# A nanobody against a YhbY family protein

The binder covers a patch of helix and loop where hydrophobic and polar side chains lie beside two arginines. This surface belongs to a putative RNA-binding protein of the YhbY family from Bombilactobacillus. Nothing here is measured: the complexes are predicted structures, and binding effects are computed from them.

Target: MLNKQQQRFLKKRAQKLPASLQIGKNGLAVTNLEQLQQQLNNQELVKVSVLQNAIVSPIDVITAVQNFDRRILKIQAIGRVIVFYKRAPQKAKRNLSLEVDQIR

Starting nanobody: QVKLEESGGGLVQAGGSLRLSCAASGSVSSIYGVGWFRQAPGKEREFVADIRMSNGDTYYADSVKGRFTIYRDNYKNTVYLQMNSLKPEDTAVYYCNAFVLAEVKNYWGQGTQVTVSS

Predicted structure:
């Protein structure tokens, strides 16, 4: 569970982050969810864009992601852009989460 | 449609054990995952554990890891939560949940009360 300061830090970090995953016509396939998980396992913070042609809403994406992997936290959702955070399972890939852990 | 029936709740002393059961019926082949949530009075519903039906992967909340075990019986379409080393703070209504990815929908049981006395 992230405290208010940790959430604020992650939101600020996400401002400069480009969207690295788009959800479009093909919607919420298991492969999209696996791709998101892989990106989070490696870089711990990922910005997702839900394209206008998507058959799912941003709320649907959040619901599916959290049911797919309970370790994934929603940090922010503004319009059709969603920011997710996950502590990497591999210790060697934990950079951002180590910074987050230093925040009281 | 998916219907869930919980059983196995009750009163137990701290340090004791209970096993909850969640029997699923209806469109059970469409279920992506089955899990347990709990809600204590005055608190929000919180995640406890779940199991992915395709491969058996499990996740646990930190507060229950090492004490609770979720598992399934494929023949009975039933998922179990074995709760060991119970604490008073585990006292809550426990809800079974099934997620159907194709619908992006959660189905809920009616809940079963677990009360842990000190």
């Amino acid at each position: 569970m992230l405290n208010k300061q940790q959430q604020r830090f992650l939101k600020k970090r996400a401002q400069k982050l480009p969207a690295s995953l788009q959800i479009g016509k093909n919607g919420l396939a298991v492969t999209n969810l696996e791709q998101l998980q892989q990106q989070l396992n490696n870089q711990e913070l990922v910005k997702v864009s839900v394209l206008q042609n998507a058959i799912v809403s941003p709320i649907d994406v959040i619901t599916a992601v959290q049911n797919f992997d309970r370790r994934i936290l929603k940090i922010q959702a503004i319009g059709r852009v969603i920011v997710f955070y996950k502590r990497a399972p591999q210790k060697a890939k934990r950079n951002l989460s180590l910074e987050v852990d230093q925040i009281r | 449609q998916v219907k869930l029936e919980e059983s196995g709740g009750g009163l137990v002393q701290a340090g004791g054990s209970l096993r909850l059961s969640c029997a699923a019926s209806g469109s059970v082949s469409s279920i992506y995952g089955v899990g347990w949530f709990r809600q204590a009075p005055g608190k929000e519903r919180e995640f406890v554990a779940d199991i992915r039906m395709s491969n058996g992967d499990t996740y646990y909340a930190d507060s229950v890891k090492g004490r609770f075990t979720i598992y399934r019986d494929n023949y009975k379409n039933t998922v179990y939560l074995q709760m060991n080393s119970l604490k008073p703070e585990d006292t809550a209504v426990y809800y079974c949940n099934a997620f159907v990815l194709a619908e992006v929908k959660n189905y809920w049981g009616q809940g079963t009360q677990v009360t842990v006395s000190s």

Residues are numbered sequentially along each chain, without an antibody numbering scheme. Every mutation is in the binder, and each round is compared with the parent sequence, the best design up to that point.

## Round 1: F99V

F99, in CDR3, rests against the target's T63, A64 and N67. Is F99V a poorer binder than the parent sequence?

Prediction: Yes, much poorer. No reliable pose emerges. Valine is probably too short to cover this stretch of helix.

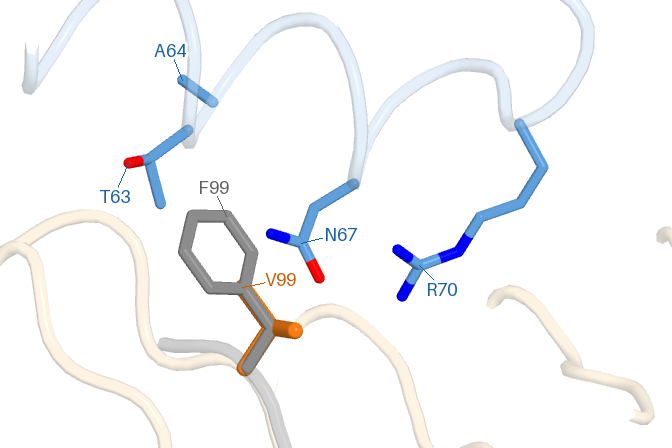
F99V near target T63, A64 and N67, with the old side chain gray, the new one orange and target residues blue. Only one of the repeated predictions is pictured each time, with dashes for its possible hydrogen bonds; the text follows the consensus of the predictions, so the two can differ.

## Round 2: D50G+R52K+F99R

In CDR2, D50 forms a salt bridge with target R70, and R52 hydrogen-bonds to the backbone of target F68. F99 lies on the helix. Does D50G+R52K+F99R weaken or strengthen binding?

Prediction: It weakens it greatly. The model cannot place the binder with confidence. Losing the acid or the ring could each be costly, but their effects cannot be separated.

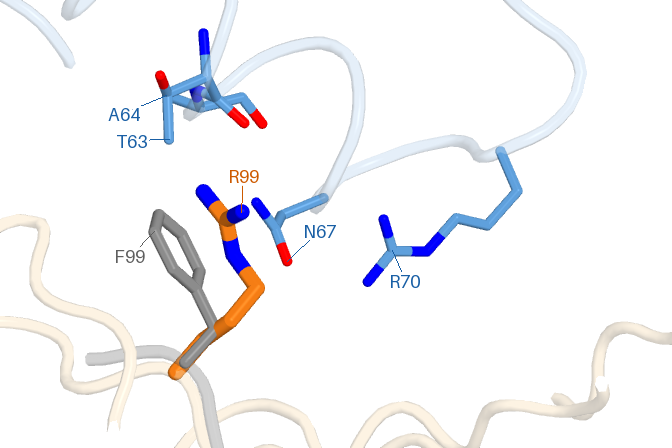
F99R near target T63, A64, N67 and R70.

## Round 3: Y59G

Y59, in CDR2, lies against target R70 and R71. Which way does Y59G move binding, if at all?

Prediction: Sharply downward. The pose becomes uncertain, plausibly because glycine removes the flat surface on which the arginines rest.

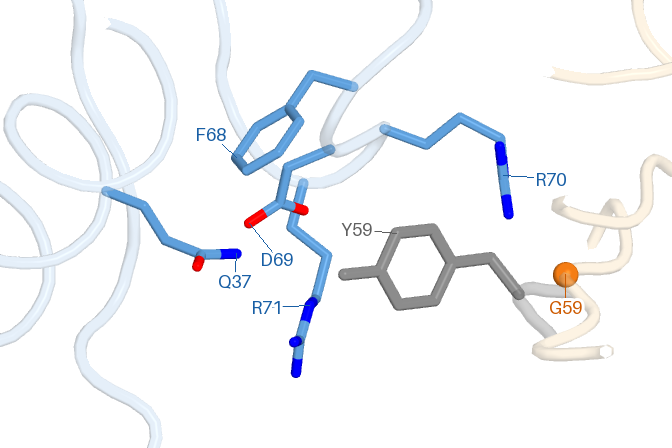
Y59G near target R70 and R71.

## Round 4: A102S+N106L

In CDR3, A102 has no steady contact and N106 only grazes target T63 and N67. Would A102S+N106L be preferred over the parent sequence?

Prediction: Yes, it binds better and becomes the parent. S102 brushes target V30, and L106 packs against target N67. The pose shifts: Y32 gains a hydrogen bond to the backbone of target F68 and F99 reaches its ring, while L101 leaves target L33 and V104 leaves target D60 and T63. Closer engagement of F68 may explain the gain.

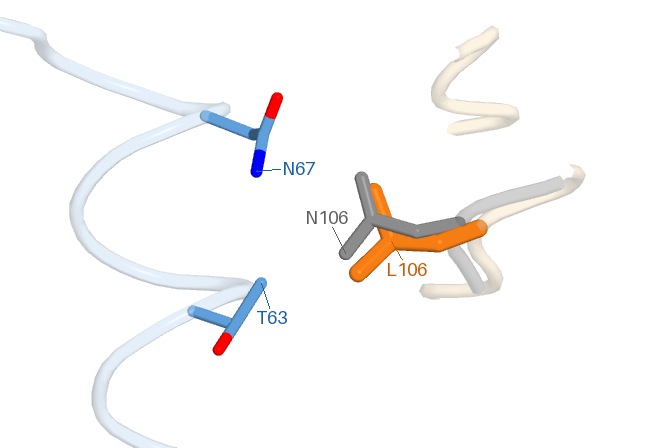
N106L beside target T63 and N67.

## Round 5: L106N

L106 sits against target N67. Is L106N, which restores asparagine but keeps S102, a poorer binder?

Prediction: Yes, poorer. N106 makes only glancing contact, the new Y32 and F99 contacts with target F68 disappear, and L101 and V104 regain their earlier partners. Leucine therefore seems to support the shifted pose in this background, and it stays.

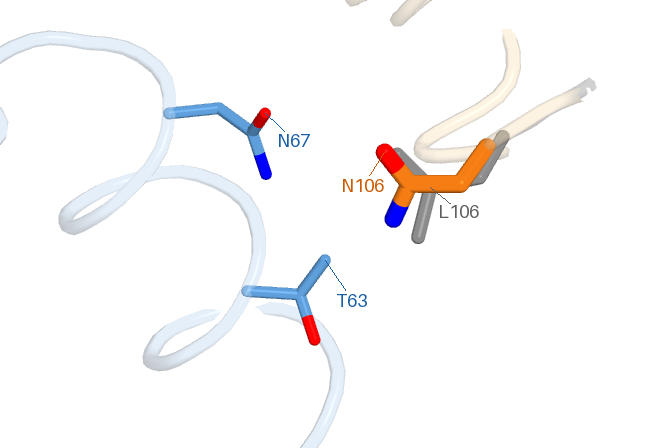
L106N beside target T63 and N67.

## Round 6: Y32R+R52I

Y32, in CDR1, packs against target F68 and hydrogen-bonds to its backbone, while R52 just skims that residue. Does Y32R+R52I weaken or strengthen binding?

Prediction: It weakens it substantially. R32 hydrogen-bonds to the backbone of target N67 and F68, and I52 meets target R70. But the binder moves, and F47 and D50 stop packing against R70, while F99 leaves F68. The new contacts apparently cannot replace the lost packing.

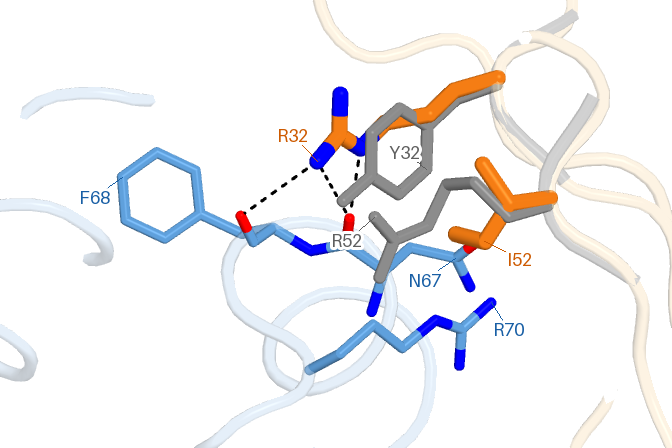
Y32R and R52I near target N67, F68 and R70.

## Round 7: F99T

F99 now contacts target N67 and F68. In which direction does F99T take binding?

Prediction: Steeply downward, with no dependable pose. Threonine, like valine, is small and branched, and probably leaves the ring's space unfilled.

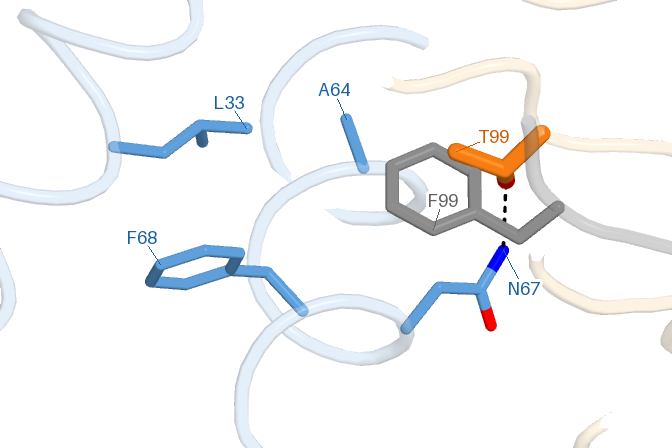
F99T near target A64, N67 and F68.

## Round 8: F99L+L106P

F99 touches target N67 and F68, and L106 also touches N67. Would F99L+L106P be preferred?

Prediction: No, the parent binds far better. The variant finds no convincing placement. Leucine lacks the flat aromatic face and proline may distort CDR3, so either could be responsible.

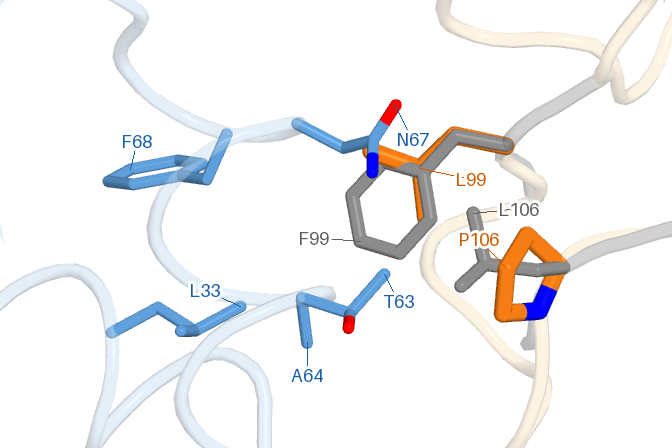
F99L and L106P near target T63, N67 and F68.

## Round 9: L101S

L101, in CDR3, nestles against target V30 and F68. Is L101S a poorer binder?

Prediction: Yes, by a wide margin. The complex is no longer modelled with confidence. A small hydroxyl side chain is likely a poor partner for these two hydrophobic residues.

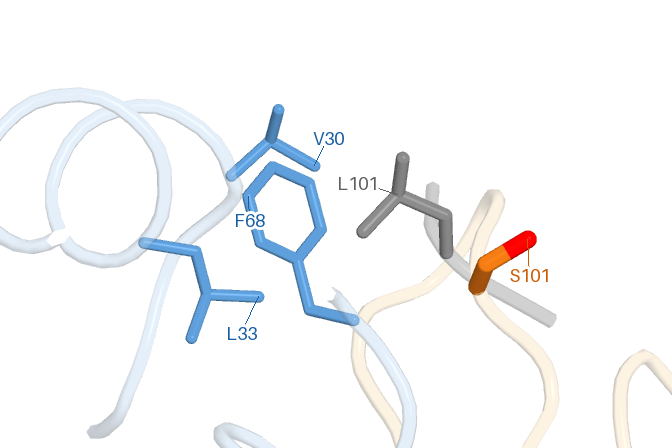
L101S near target V30, L33 and F68.

## Round 10: V104S+L106Y

V104 covers target L28, A29, V30 and L33, while L106 meets target N67. Does V104S+L106Y weaken or strengthen binding?

Prediction: It weakens it severely, leaving the pose unresolved. Serine may give up hydrophobic packing, or tyrosine may be too bulky.

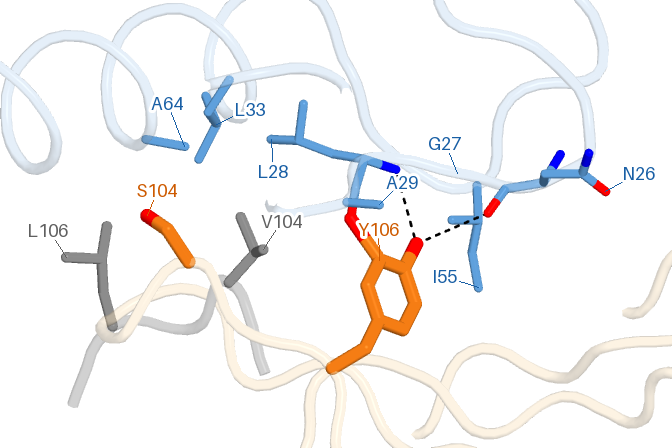
V104S and L106Y near target L28, A29, L33 and A64.

## Round 11: Y32G+D50Q+Y59V

Y32 engages target F68, and D50 pairs with target R70. Y59 lies along R70 and R71 and hydrogen-bonds to the latter. Which way does Y32G+D50Q+Y59V move binding?

Prediction: Far downward. No trustworthy pose remains. Two rings and a charge vanish together, so the loss cannot be assigned to one mutation.

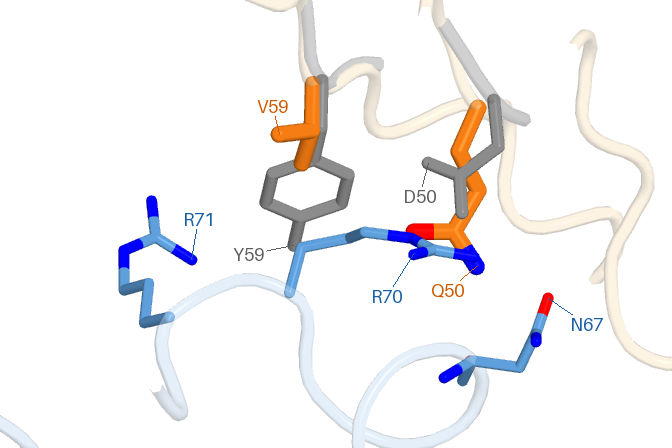
D50Q and Y59V near target R70 and R71.

## Round 12: L101E

L101 still lies against target V30 and F68. Would L101E be preferred over the parent sequence?

Prediction: No, the parent binds much better. The variant's placement is uncertain. Glutamate has more reach than serine and fares badly too, suggesting that this spot needs nonpolar character.

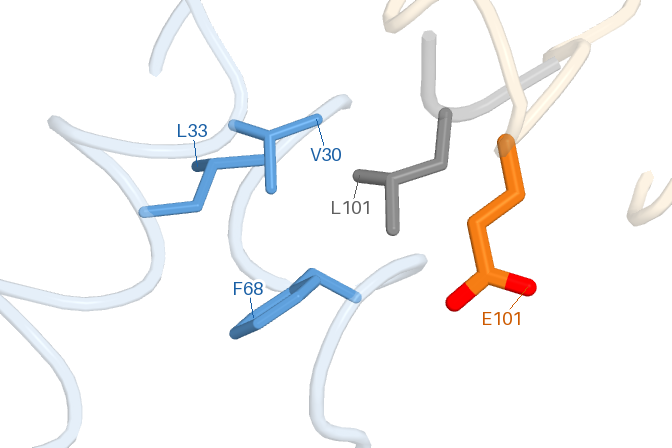
L101E near target V30, L33 and F68.

## Round 13: Y32L

Y32 offers target F68 both packing and a hydrogen bond. Is Y32L a poorer binder?

Prediction: No, it is a better one and becomes the parent. L32 keeps the packing without the hydrogen bond, so nonpolar contact seems sufficient here. The pose shifts again: R52 packs against target F68, the T58 backbone hydrogen-bonds to target R71, and F99 returns to target T63. F99 and L101 release F68, and V104 leaves target L28.

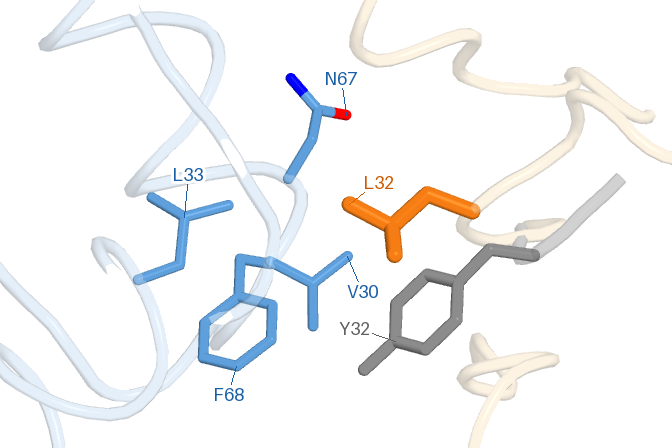
Y32L near target L33, N67 and F68.

## Round 14: F99Y+L101R

F99 spans target T63, A64 and N67, while L101 covers target L28, A29, V30 and L33. Does F99Y+L101R weaken or strengthen binding?

Prediction: It weakens it markedly, and no clear pose forms. A charge at 101 would fit the earlier losses there, so tyrosine's own effect remains unknown.

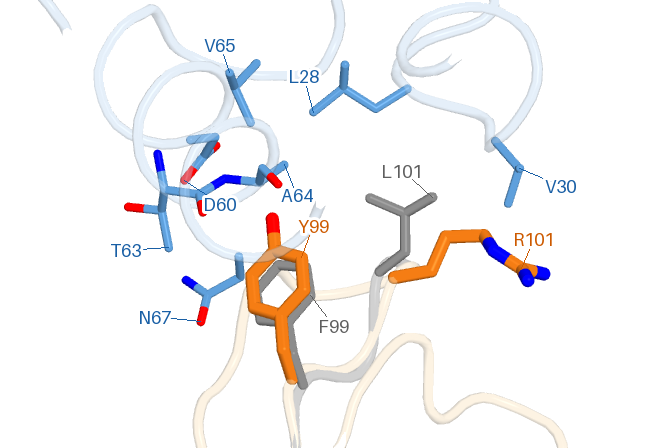
F99Y and L101R near target L28, V30, T63, A64 and N67.

## Round 15: D57R+L106N

D57, in CDR2, forms a salt bridge with target R71, and L106 now only brushes target N67. In which direction does D57R+L106N take binding?

Prediction: Strongly downward, without a credible pose. R57 may repel the arginine that aspartate attracts, though this mutation is not tested alone.

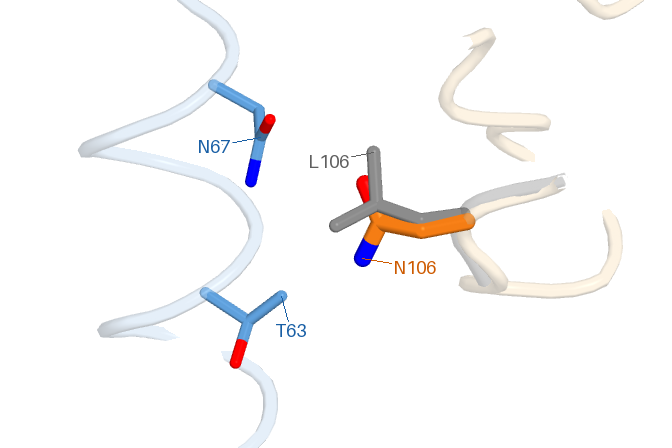
L106N beside target T63 and N67.

## Round 16: L32F+G33N+L106N

L32 rests on target F68, its neighbor G33 has no steady contact, and L106 grazes target N67. Would L32F+G33N+L106N be preferred?

Prediction: Yes, it binds better and is carried forward. F32 packs against target F68, N33 hydrogen-bonds to the backbone of target N67, and N106 lightly touches T63 and N67. The R52 packing on F68, the T58 hydrogen bond and the L101 contact with target A29 are lost. The CDR1 contacts plausibly drive the gain, but no variant isolates them. Asparagine at 106 is evidently acceptable in this setting.

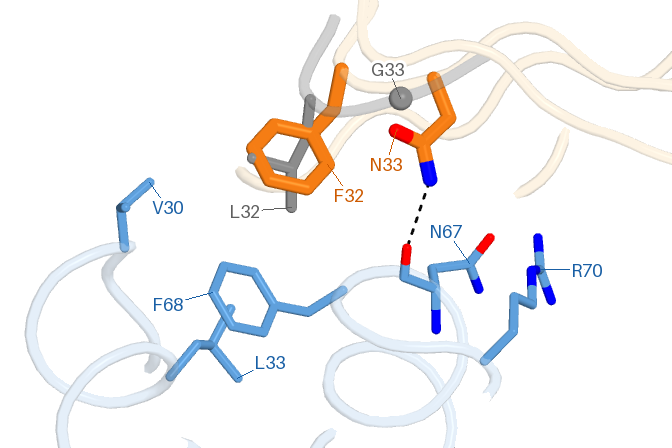
L32F and G33N near target N67 and F68.

## The resulting design

The round 16 variant is the best overall, with a confidently modelled interface and much better predicted binding than the start. Its net changes are Y32F+G33N+A102S.

Final nanobody: QVKLEESGGGLVQAGGSLRLSCAASGSVSSIFNVGWFRQAPGKEREFVADIRMSNGDTYYADSVKGRFTIYRDNYKNTVYLQMNSLKPEDTAVYYCNAFVLSEVKNYWGQGTQVTVSS

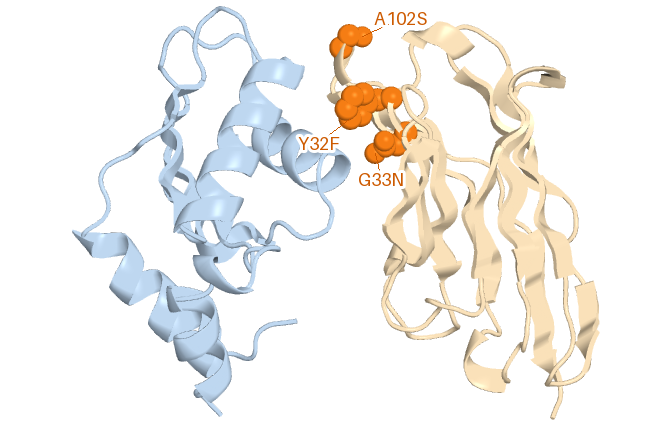
The final complex, with the target pale blue, the binder pale orange and side chains that differ from the start as orange spheres.

## What does this target want from a binder?

The predictions favor hydrophobic CDR3 side chains: F99 across target T63, A64 and N67, L101 against target L33, and V104 beside target D60 and T63. Small residues at 99 and polar or charged ones at 101 are best avoided. Position 106 depends on context, with leucine helping one pose and asparagine present in the best design.

Around target F68, the models favor leucine or phenylalanine at binder position 32. In the best design, N33 and R52 add hydrogen bonds to the neighboring target backbone.

For target R70 and R71, the favored arrangement is aromatic packing from Y59 and framework F47, with D50 supplying a salt bridge to R70. Stripping away the Y59 side chain is predicted to be very costly. Keeping D50 and D57 acidic also looks prudent, although both are changed only alongside other residues.